The target was the probable 3-mercaptopyruvate sulfurtransferase (tum1) of Schizosaccharomyces pombe.

Target sequence: MFSVGKKISFILPIKGVLQKLKDNAQKTVLLDATWYLPTDTKNGKKEYLESRLPGAQYFDIDEAKDHKNPLPHMLPPADEFASYVGKLGIDRNTNVIIYDRKGFFSSPRVFWTFKVFGHEHVFLFPNAFNAWKTEGLELETGEPRTPKPVVYEGAKLNKDLVASFDDIVKVIESPDAAGVHIVDARAHERFLGNVPESRPGLASGHIPTSINIPFTETTAAGITAPKPEEDLEKVFSSHGLTDKSVPIITSCGSGVTASVLFAALKECGFKDVRVYDESWSGYGKRANEDSSLLATGP

Starting minibinder sequence: DKTEVEKEIILAYWLFLLAEEYLEEGHYDQALEMVNLALKNAHRAHELSKKYGHTDLAEEAKRLIEEIEKLLQEIEDAMQS

Modelled complex:
């Protein structure tokens, strides 16, 4: 039979998290990556300061970014990433387990960020707070620790995990020769171009040749956890994604939900998956000025 | 059962290590919080291991309680100096 045993996954249930915490040979850090839209009444940093999984540090997507770039959430330079995570007590050998309070929403963005800079010991813990409470485990409250800073060596951007605007243009100019699937994680009506974007100056529509898989198709119970792998494979195959060797570029509004698709695709064994970090925030401005970059409808 | 006891021991030990780190860093209130959580899980492990008849785990939990109580005293001493 094809497979009898469990494969090793970077998406950990609470049992896997506890096993990582048991490992004394390698330090483990829990990261709270909770993020909400700026217009949301909730604030991830505020929630973290009130309570957290024991020992967790906060990873702020809006702080750990390229501050010289006006686009939201752009990857920081490698040295700034290293400095940022080093202040959280994370070195290259640290096991990093990432959760967010929505379940499986912003934590994949942080997971992807670590992978981009060559950190291999990184894992996702979906539905963390419910799982923690169901096991009868308590949260840490009070003032969070400020850990002893460490030096993070060897952060280097892995181009195999990031797509640029030029990469997108190459695909749309020669789609048959490129052999790349561009996958849009946005809601269907935004993809079709049927609703205006919330920010002025962004075209309504999608990248030519792209297909739409709203990221919520890959999650269960709203956005609390990814679907089981078997169901994820059905989602991807229903959209024509069956060959695990074909390159895929994920996109969305600003790179957050594109990273949900990145994690889901990698869990299913897709070998070559990149995130288009600019996503619609950058592309939509260009497409507003150049109609050859814009598609609408199905 | 045995898996439930082992879970409590693992968490108690991990919280104990966090409390040691917090104490070393001078975060005494947080160290106190962590060591008390560690003690809670270690006592639960001891109670469950006795209930289920897992003699080896009961001894492990008992020794862990002793180490956690020693750390609690160190934290309390540090808070008063």
């Amino acid at each position: 039979m094809f497979s009898v045993g469990k494969k090793i996954s970077f998406i950990l249930p609470i049992k896997g998290v506890l096993q990582k915490l048991k490992d004394n040979a390698q330090k483990t850090v829990l990261l709270d990556a909770t993020w909400y839209l700026p217009t949301d009444t909730k604030n991830g940093k505020k929630e973290y300061l009130e309570s957290r999984l024991p020992g967790a540090q906060y990873f702020d997507i809006d702080e750990a970014k390229d501050h010289k770039n006006p686009l939201p959430h752009m990857l920081p330079p490698a040295d700034e990433f290293a400095s940022y995570v080093g202040k959280l007590g994370i070195d290259r050998n640290t096991n990093v387990i990432i959760y967010d309070r929505k379940g499986f929403f912003s934590s994949p963005r942080v997971f992807w960020t670590f992978k981009v800079f060559g950190h291999e010991h990184v894992f996702l813990f979906p539905n963390a707070f419910n799982a923690w409470k169901t096991e009868g485990l308590e949260l840490e409250t009070g003032e969070p620790r400020t850990p002893k800073p460490v030096v993070y060596e060897g952060a280097k951007l892995n181009k195999d995990l990031v797509a640029s605007f030029d990469d997108i243009v190459k695909v749309i100019e020669s789609p048959d020769a490129a052999g790349v699937h561009i996958v849009d994680a946005r809601a269907h009506e935004r993809f079709l171009g049927n609703v205006p974007e919330s920010r002025p100056g962004l075209a309504s529509g999608h990248i030519p040749t792209s297909i739409n898989i709203p990221f919520t198709e890959t999650t269960a119970a709203g956005i609390t956890a990814p679907k089981p792998e078997e169901d994820l494979e059905k989602v991807f195959s229903s959209h024509g994604l069956t060959d695990k060797s074909v390159p895929i570029i994920t996109s969305c509004g600003s790179g957050v939900t594109a990273s949900v698709l990145f994690a889901a695709l990698k869990e299913c064994g897709f070998k070559d998956v990149r995130v288009y970090d600019e996503s619609w925030s950058g592309y939509g401005k260009r497409a507003n000025e150049d109609s050859s970059l814009l598609a609408t409808g199905p | 059962d045995k898996t439930e006891v082992e879970k409590e021991i693992i968490l108690a030990y991990w919280l104990f290590l966090l409390a040691e780190e917090y104490l070393e860093e001078g975060h005494y209130d947080q160290a106190l919080e962590m060591v008390n959580l560690a003690l809670k899980n270690a006592h639960r492990a001891h109670e469950l291991s006795k209930k289920y008849g897992h003699t080896d785990l009961a001894e492990e939990a008992k020794r862990l309680i002793e180490e956690i109580e020693k750390l609690l005293q160190e934290i309390e001493d540090a808070m008063q100096s």

All structures and changes in binding described here were computed, and none was checked by experiment.

Swapping in His27→Ser was predicted to leave the binder about as good as the starting design, which remained the reference. In a binder loop, His27 had rested against target Arg145 and hydrogen-bonded to the backbone of target Thr146, whereas serine only grazed Arg145. A new salt bridge from binder Glu24 to target Lys148 may have helped offset the loss.

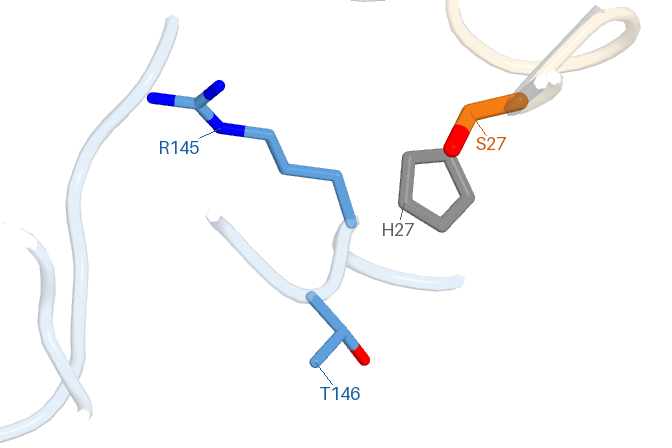
His27→Ser beside target Arg145 and Thr146, with the old side chain in gray, the new one in orange and target residues in blue. Here and below, any dashes link polar atoms that lie close in one sampled model; only those that persist from model to model count as bonds in the text.

Following Glu33→His, in the binder's second helix, predicted binding was reduced. Despite lying near the like charge of target Glu140, the glutamate had packed against Glu140 and Thr141 and hydrogen-bonded to the threonine's backbone and side chain. The variant could not be placed reliably on the target, so the cause remained uncertain.

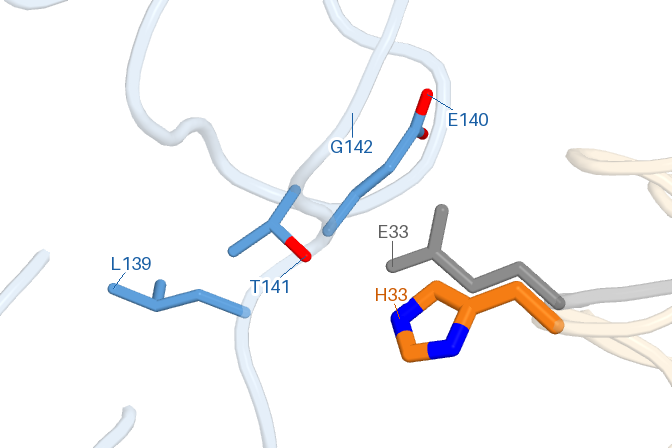
Glu33→His alongside target Leu139, Glu140, Thr141 and Gly142.

Trp14→Tyr, in the first helix, rendered the modelled binder far more potent at binding than the reference. Tryptophan had lain against target Leu21, Leu30, Pro54 and Trp132. Tyrosine kept only Leu21 and Pro54 but added a hydrogen bond to the Pro54 backbone, and binder Ile10 gained contact with target Leu18. A smaller ring with a hydroxyl probably suited this mix of nonpolar side chains and accessible backbone. The variant became the reference.

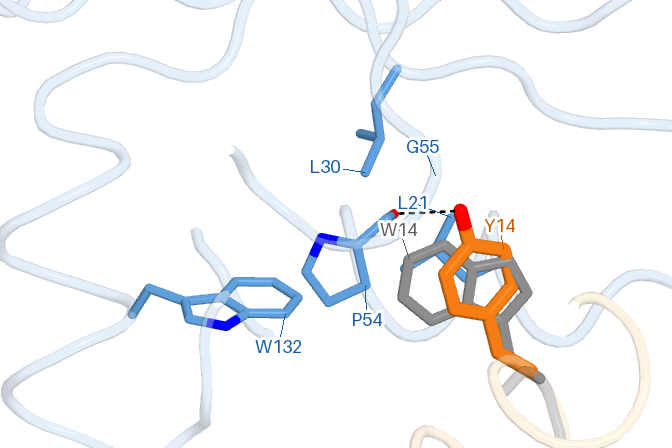
Trp14→Tyr among target Leu21, Leu30, Pro54, Gly55 and Trp132.

Introducing Arg44→Gln was predicted to leave a far weaker binder. This second-helix arginine had made no persistent contact with the target, and the variant yielded no dependable pose, so the contacts did not explain the result. One possibility was that the positive charge had favored the approach to an acidic stretch of the target.

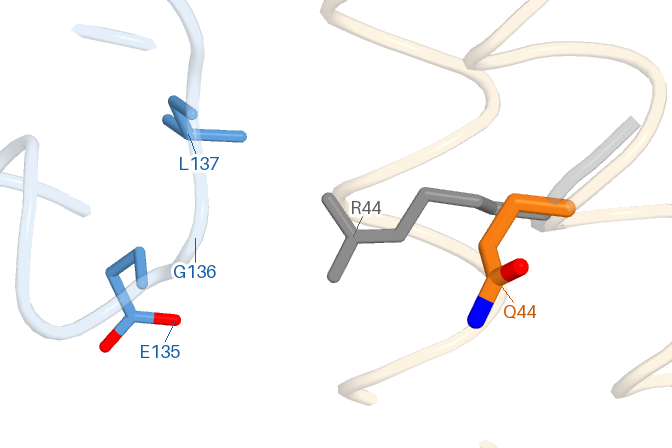
Arg44→Gln near target Glu135, Gly136 and Leu137.

After Tyr22→Phe, in the first helix, computed binding was sharply reduced. The tyrosine had leaned on target Arg145 in the reference, while the placement of phenylalanine was uncertain. Because the edit removed only a hydroxyl, a polar role seemed likely. Tyr22 had hydrogen-bonded to target Glu140 in the starting design, although that bond was not evident in the reference.

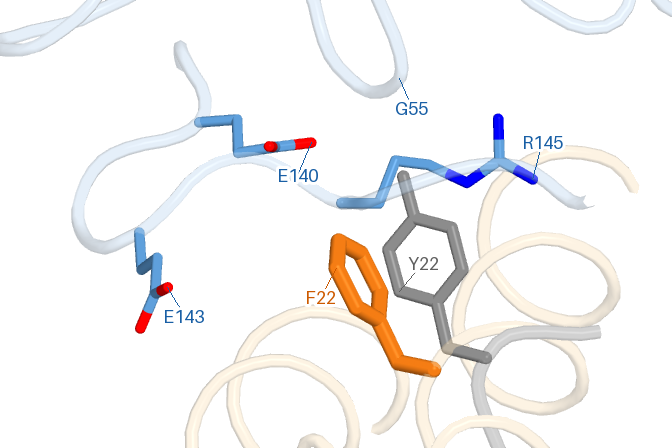
Tyr22→Phe with target Gly55, Glu140, Glu143 and Arg145.

Glu33→His, now made alongside binder Tyr14, was expected to render the binder less potent than the reference. Histidine preserved the packing on target Glu140 and Thr141 and the hydrogen bonds to Thr141. Elsewhere, binder Gln30 gained contacts along that loop, but binder Lys7 lost its packing on target Leu18 and Glu135, and binder His27 lost its bond to target Thr146. Relieving the apparent repulsion from Glu140 thus brought no net benefit, and Glu33 was retained.

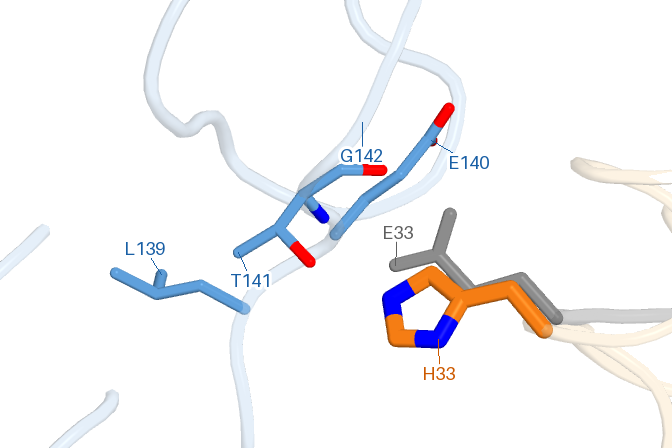
Glu33→His in the Tyr14 binder, next to target Leu139, Glu140, Thr141 and Gly142.

Swapping in Leu11→Phe gave a far stronger predicted binder. From the first helix, leucine had touched target Trp132 and Leu137, and phenylalanine extended that reach to Pro54 and Glu138. The broad ring probably covered this largely hydrophobic patch more completely. Nearby, binder Lys7 traded target Leu18 for Leu137 and bonded to the Glu135 backbone, while binder Tyr13 met target Lys22. This variant, carrying Phe11 and Tyr14, became the reference.

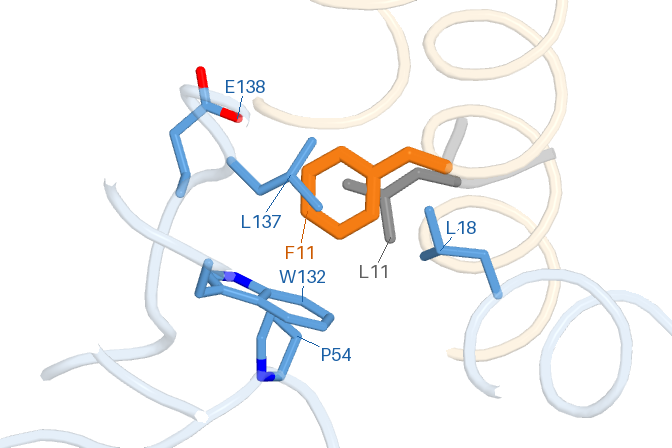
Leu11→Phe among target Leu18, Pro54, Trp132, Leu137 and Glu138.

Following Glu8→Leu, predicted binding was essentially unaltered, and the reference stood. Neither side chain at this first-helix position engaged the target consistently, which suggested that replacing a charge with a hydrophobic group was not enough in itself.

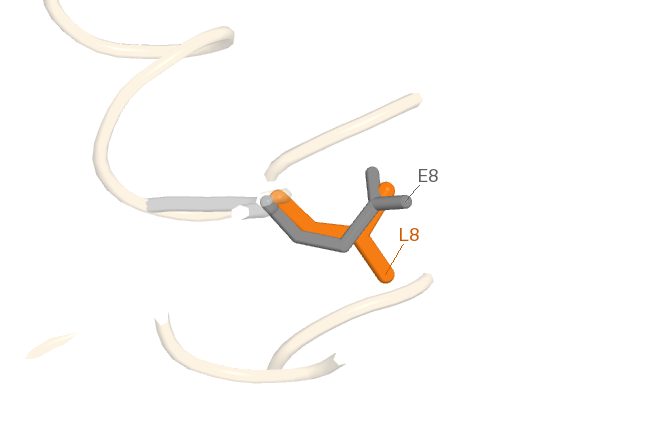
Glu8→Leu, with no target residue near enough to be shown.

Glu8→His left the modelled binder about as potent as the reference and was not kept. Histidine likewise found no lasting partner on the target. Small shifts elsewhere, including a new bond from binder Glu33 to the backbone of target Gly142 and the loss of binder Phe11's contact with target Glu138, had no clear net effect.

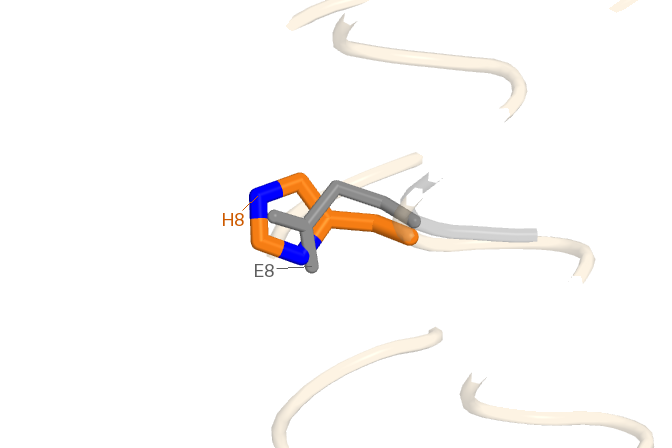
Glu8→His, with no target residue within drawing distance.

Introducing Tyr14→Val was predicted to leave a slightly weaker binder, so tyrosine stayed. Valine kept target Leu21 and touched Lys22, but gave up both the packing and the hydrogen bond at Pro54. Binder Glu21 also lost a salt bridge to target Lys27. The modest penalty suggested that tyrosine's large advantage over tryptophan had owed something to reduced bulk, and not to the hydrogen bond alone.

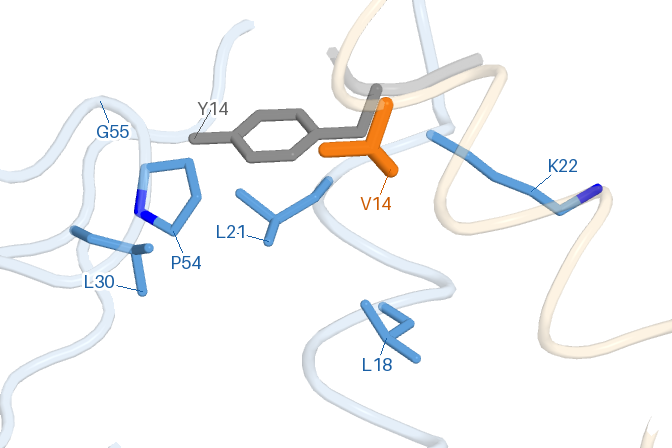
Tyr14→Val facing target Leu18, Leu21, Lys22, Leu30, Pro54 and Gly55.

After Glu8→Tyr, computed binding was slightly enhanced. Unlike glutamate, leucine or histidine at this position, tyrosine packed against target Leu137, presumably because its long aromatic side chain could span the gap. Binder Arg44 also gained a hydrogen bond to the backbone of target Gly136, while binder Phe11 lost contact with target Glu138. The variant became the reference.

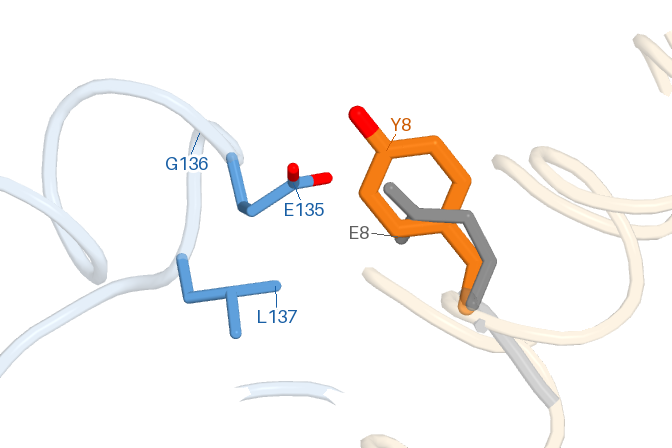
Glu8→Tyr near target Glu135, Gly136 and Leu137.

Gln30→Asp was expected to leave the binder roughly as potent as the reference, which was retained. The second-helix glutamine had bonded to the backbone of target Glu143 and lain against Arg145. The shorter aspartate did neither and sat near the like charge of target Glu140, so the glutamine's contacts appeared dispensable.

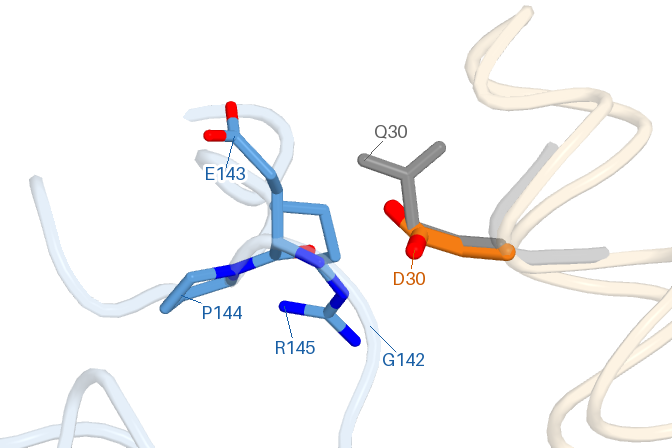
Gln30→Asp beside target Gly142, Glu143, Pro144 and Arg145.

Swapping in Met34→Arg, also in the second helix, produced a far weaker predicted binder. Methionine had packed against target Glu140. Arginine kept that contact, adding a salt bridge to it and a bond to the backbone of target Thr141, but came close to the positive charge of target Arg52. Binder Tyr13, Leu17 and His27 also lost their packing on target Lys22, Asn24 and Arg145, respectively. Repulsion and the cost of withdrawing a charged group from water may have outweighed the new bonds.

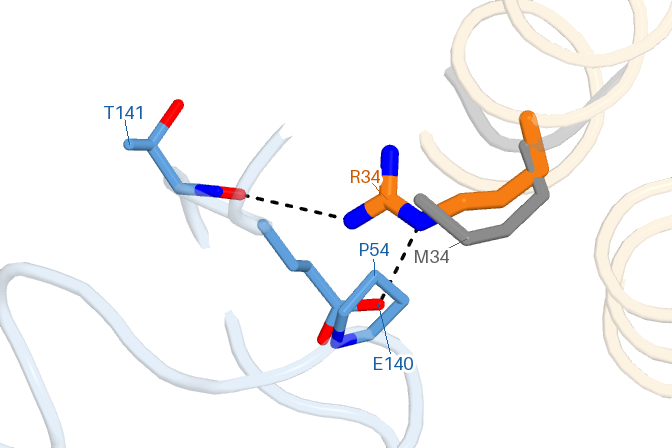
Met34→Arg with target Pro54, Glu140 and Thr141.

Following Tyr8→Asn, predicted binding was little altered, and the reference was unchanged. Asparagine did not hold the contact with target Leu137, and binder Arg44 lost both its bond to target Gly136 and a salt bridge to target Glu138. Tolerance of these losses suggested that position 8 contributed only marginally.

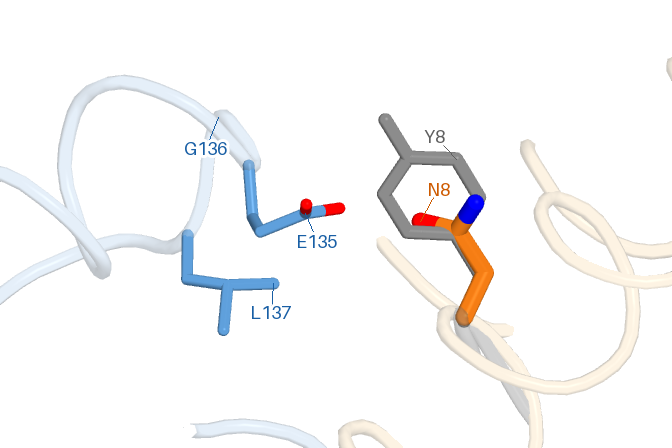
Tyr8→Asn near target Glu135, Gly136 and Leu137.

The best design overall carried Glu8→Tyr/Leu11→Phe/Trp14→Tyr. It was predicted to bind far better than the starting design, and its interface was modelled with confidence.

Final sequence: DKTEVEKYIIFAYYLFLLAEEYLEEGHYDQALEMVNLALKNAHRAHELSKKYGHTDLAEEAKRLIEEIEKLLQEIEDAMQS

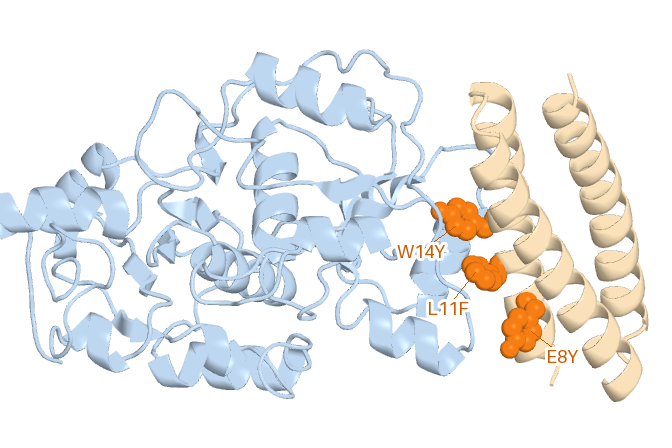
The final complex, with the target in pale blue, the binder in pale orange and the side chains that differ from the start as orange spheres.

Taken together, the predictions favored a binder whose first helix covered the hydrophobic target surface formed by Leu21, Pro54, Trp132 and Leu137. Phenylalanine at binder position 11 and tyrosine at 14 brought the large gains, apparently through broader packing and a moderately sized ring able to bond to the target backbone. Tyrosine at 8 added a little, and positions 27 and 30 tolerated the smaller polar residues tried.

Along the target loop from Glu138 to Arg145, the predictions favored keeping the binder's hydroxyl-bearing Tyr22, hydrogen-bonding Glu33, uncharged Met34 and positive Arg44, which paired with target Glu138 in the final model. The binder residues to avoid were tryptophan at 14 and, more mildly, valine there, along with phenylalanine at 22, histidine at 33, arginine at 34 and glutamine at 44. In particular, neither removing a like charge nor adding a salt bridge near target Glu140 improved predicted binding.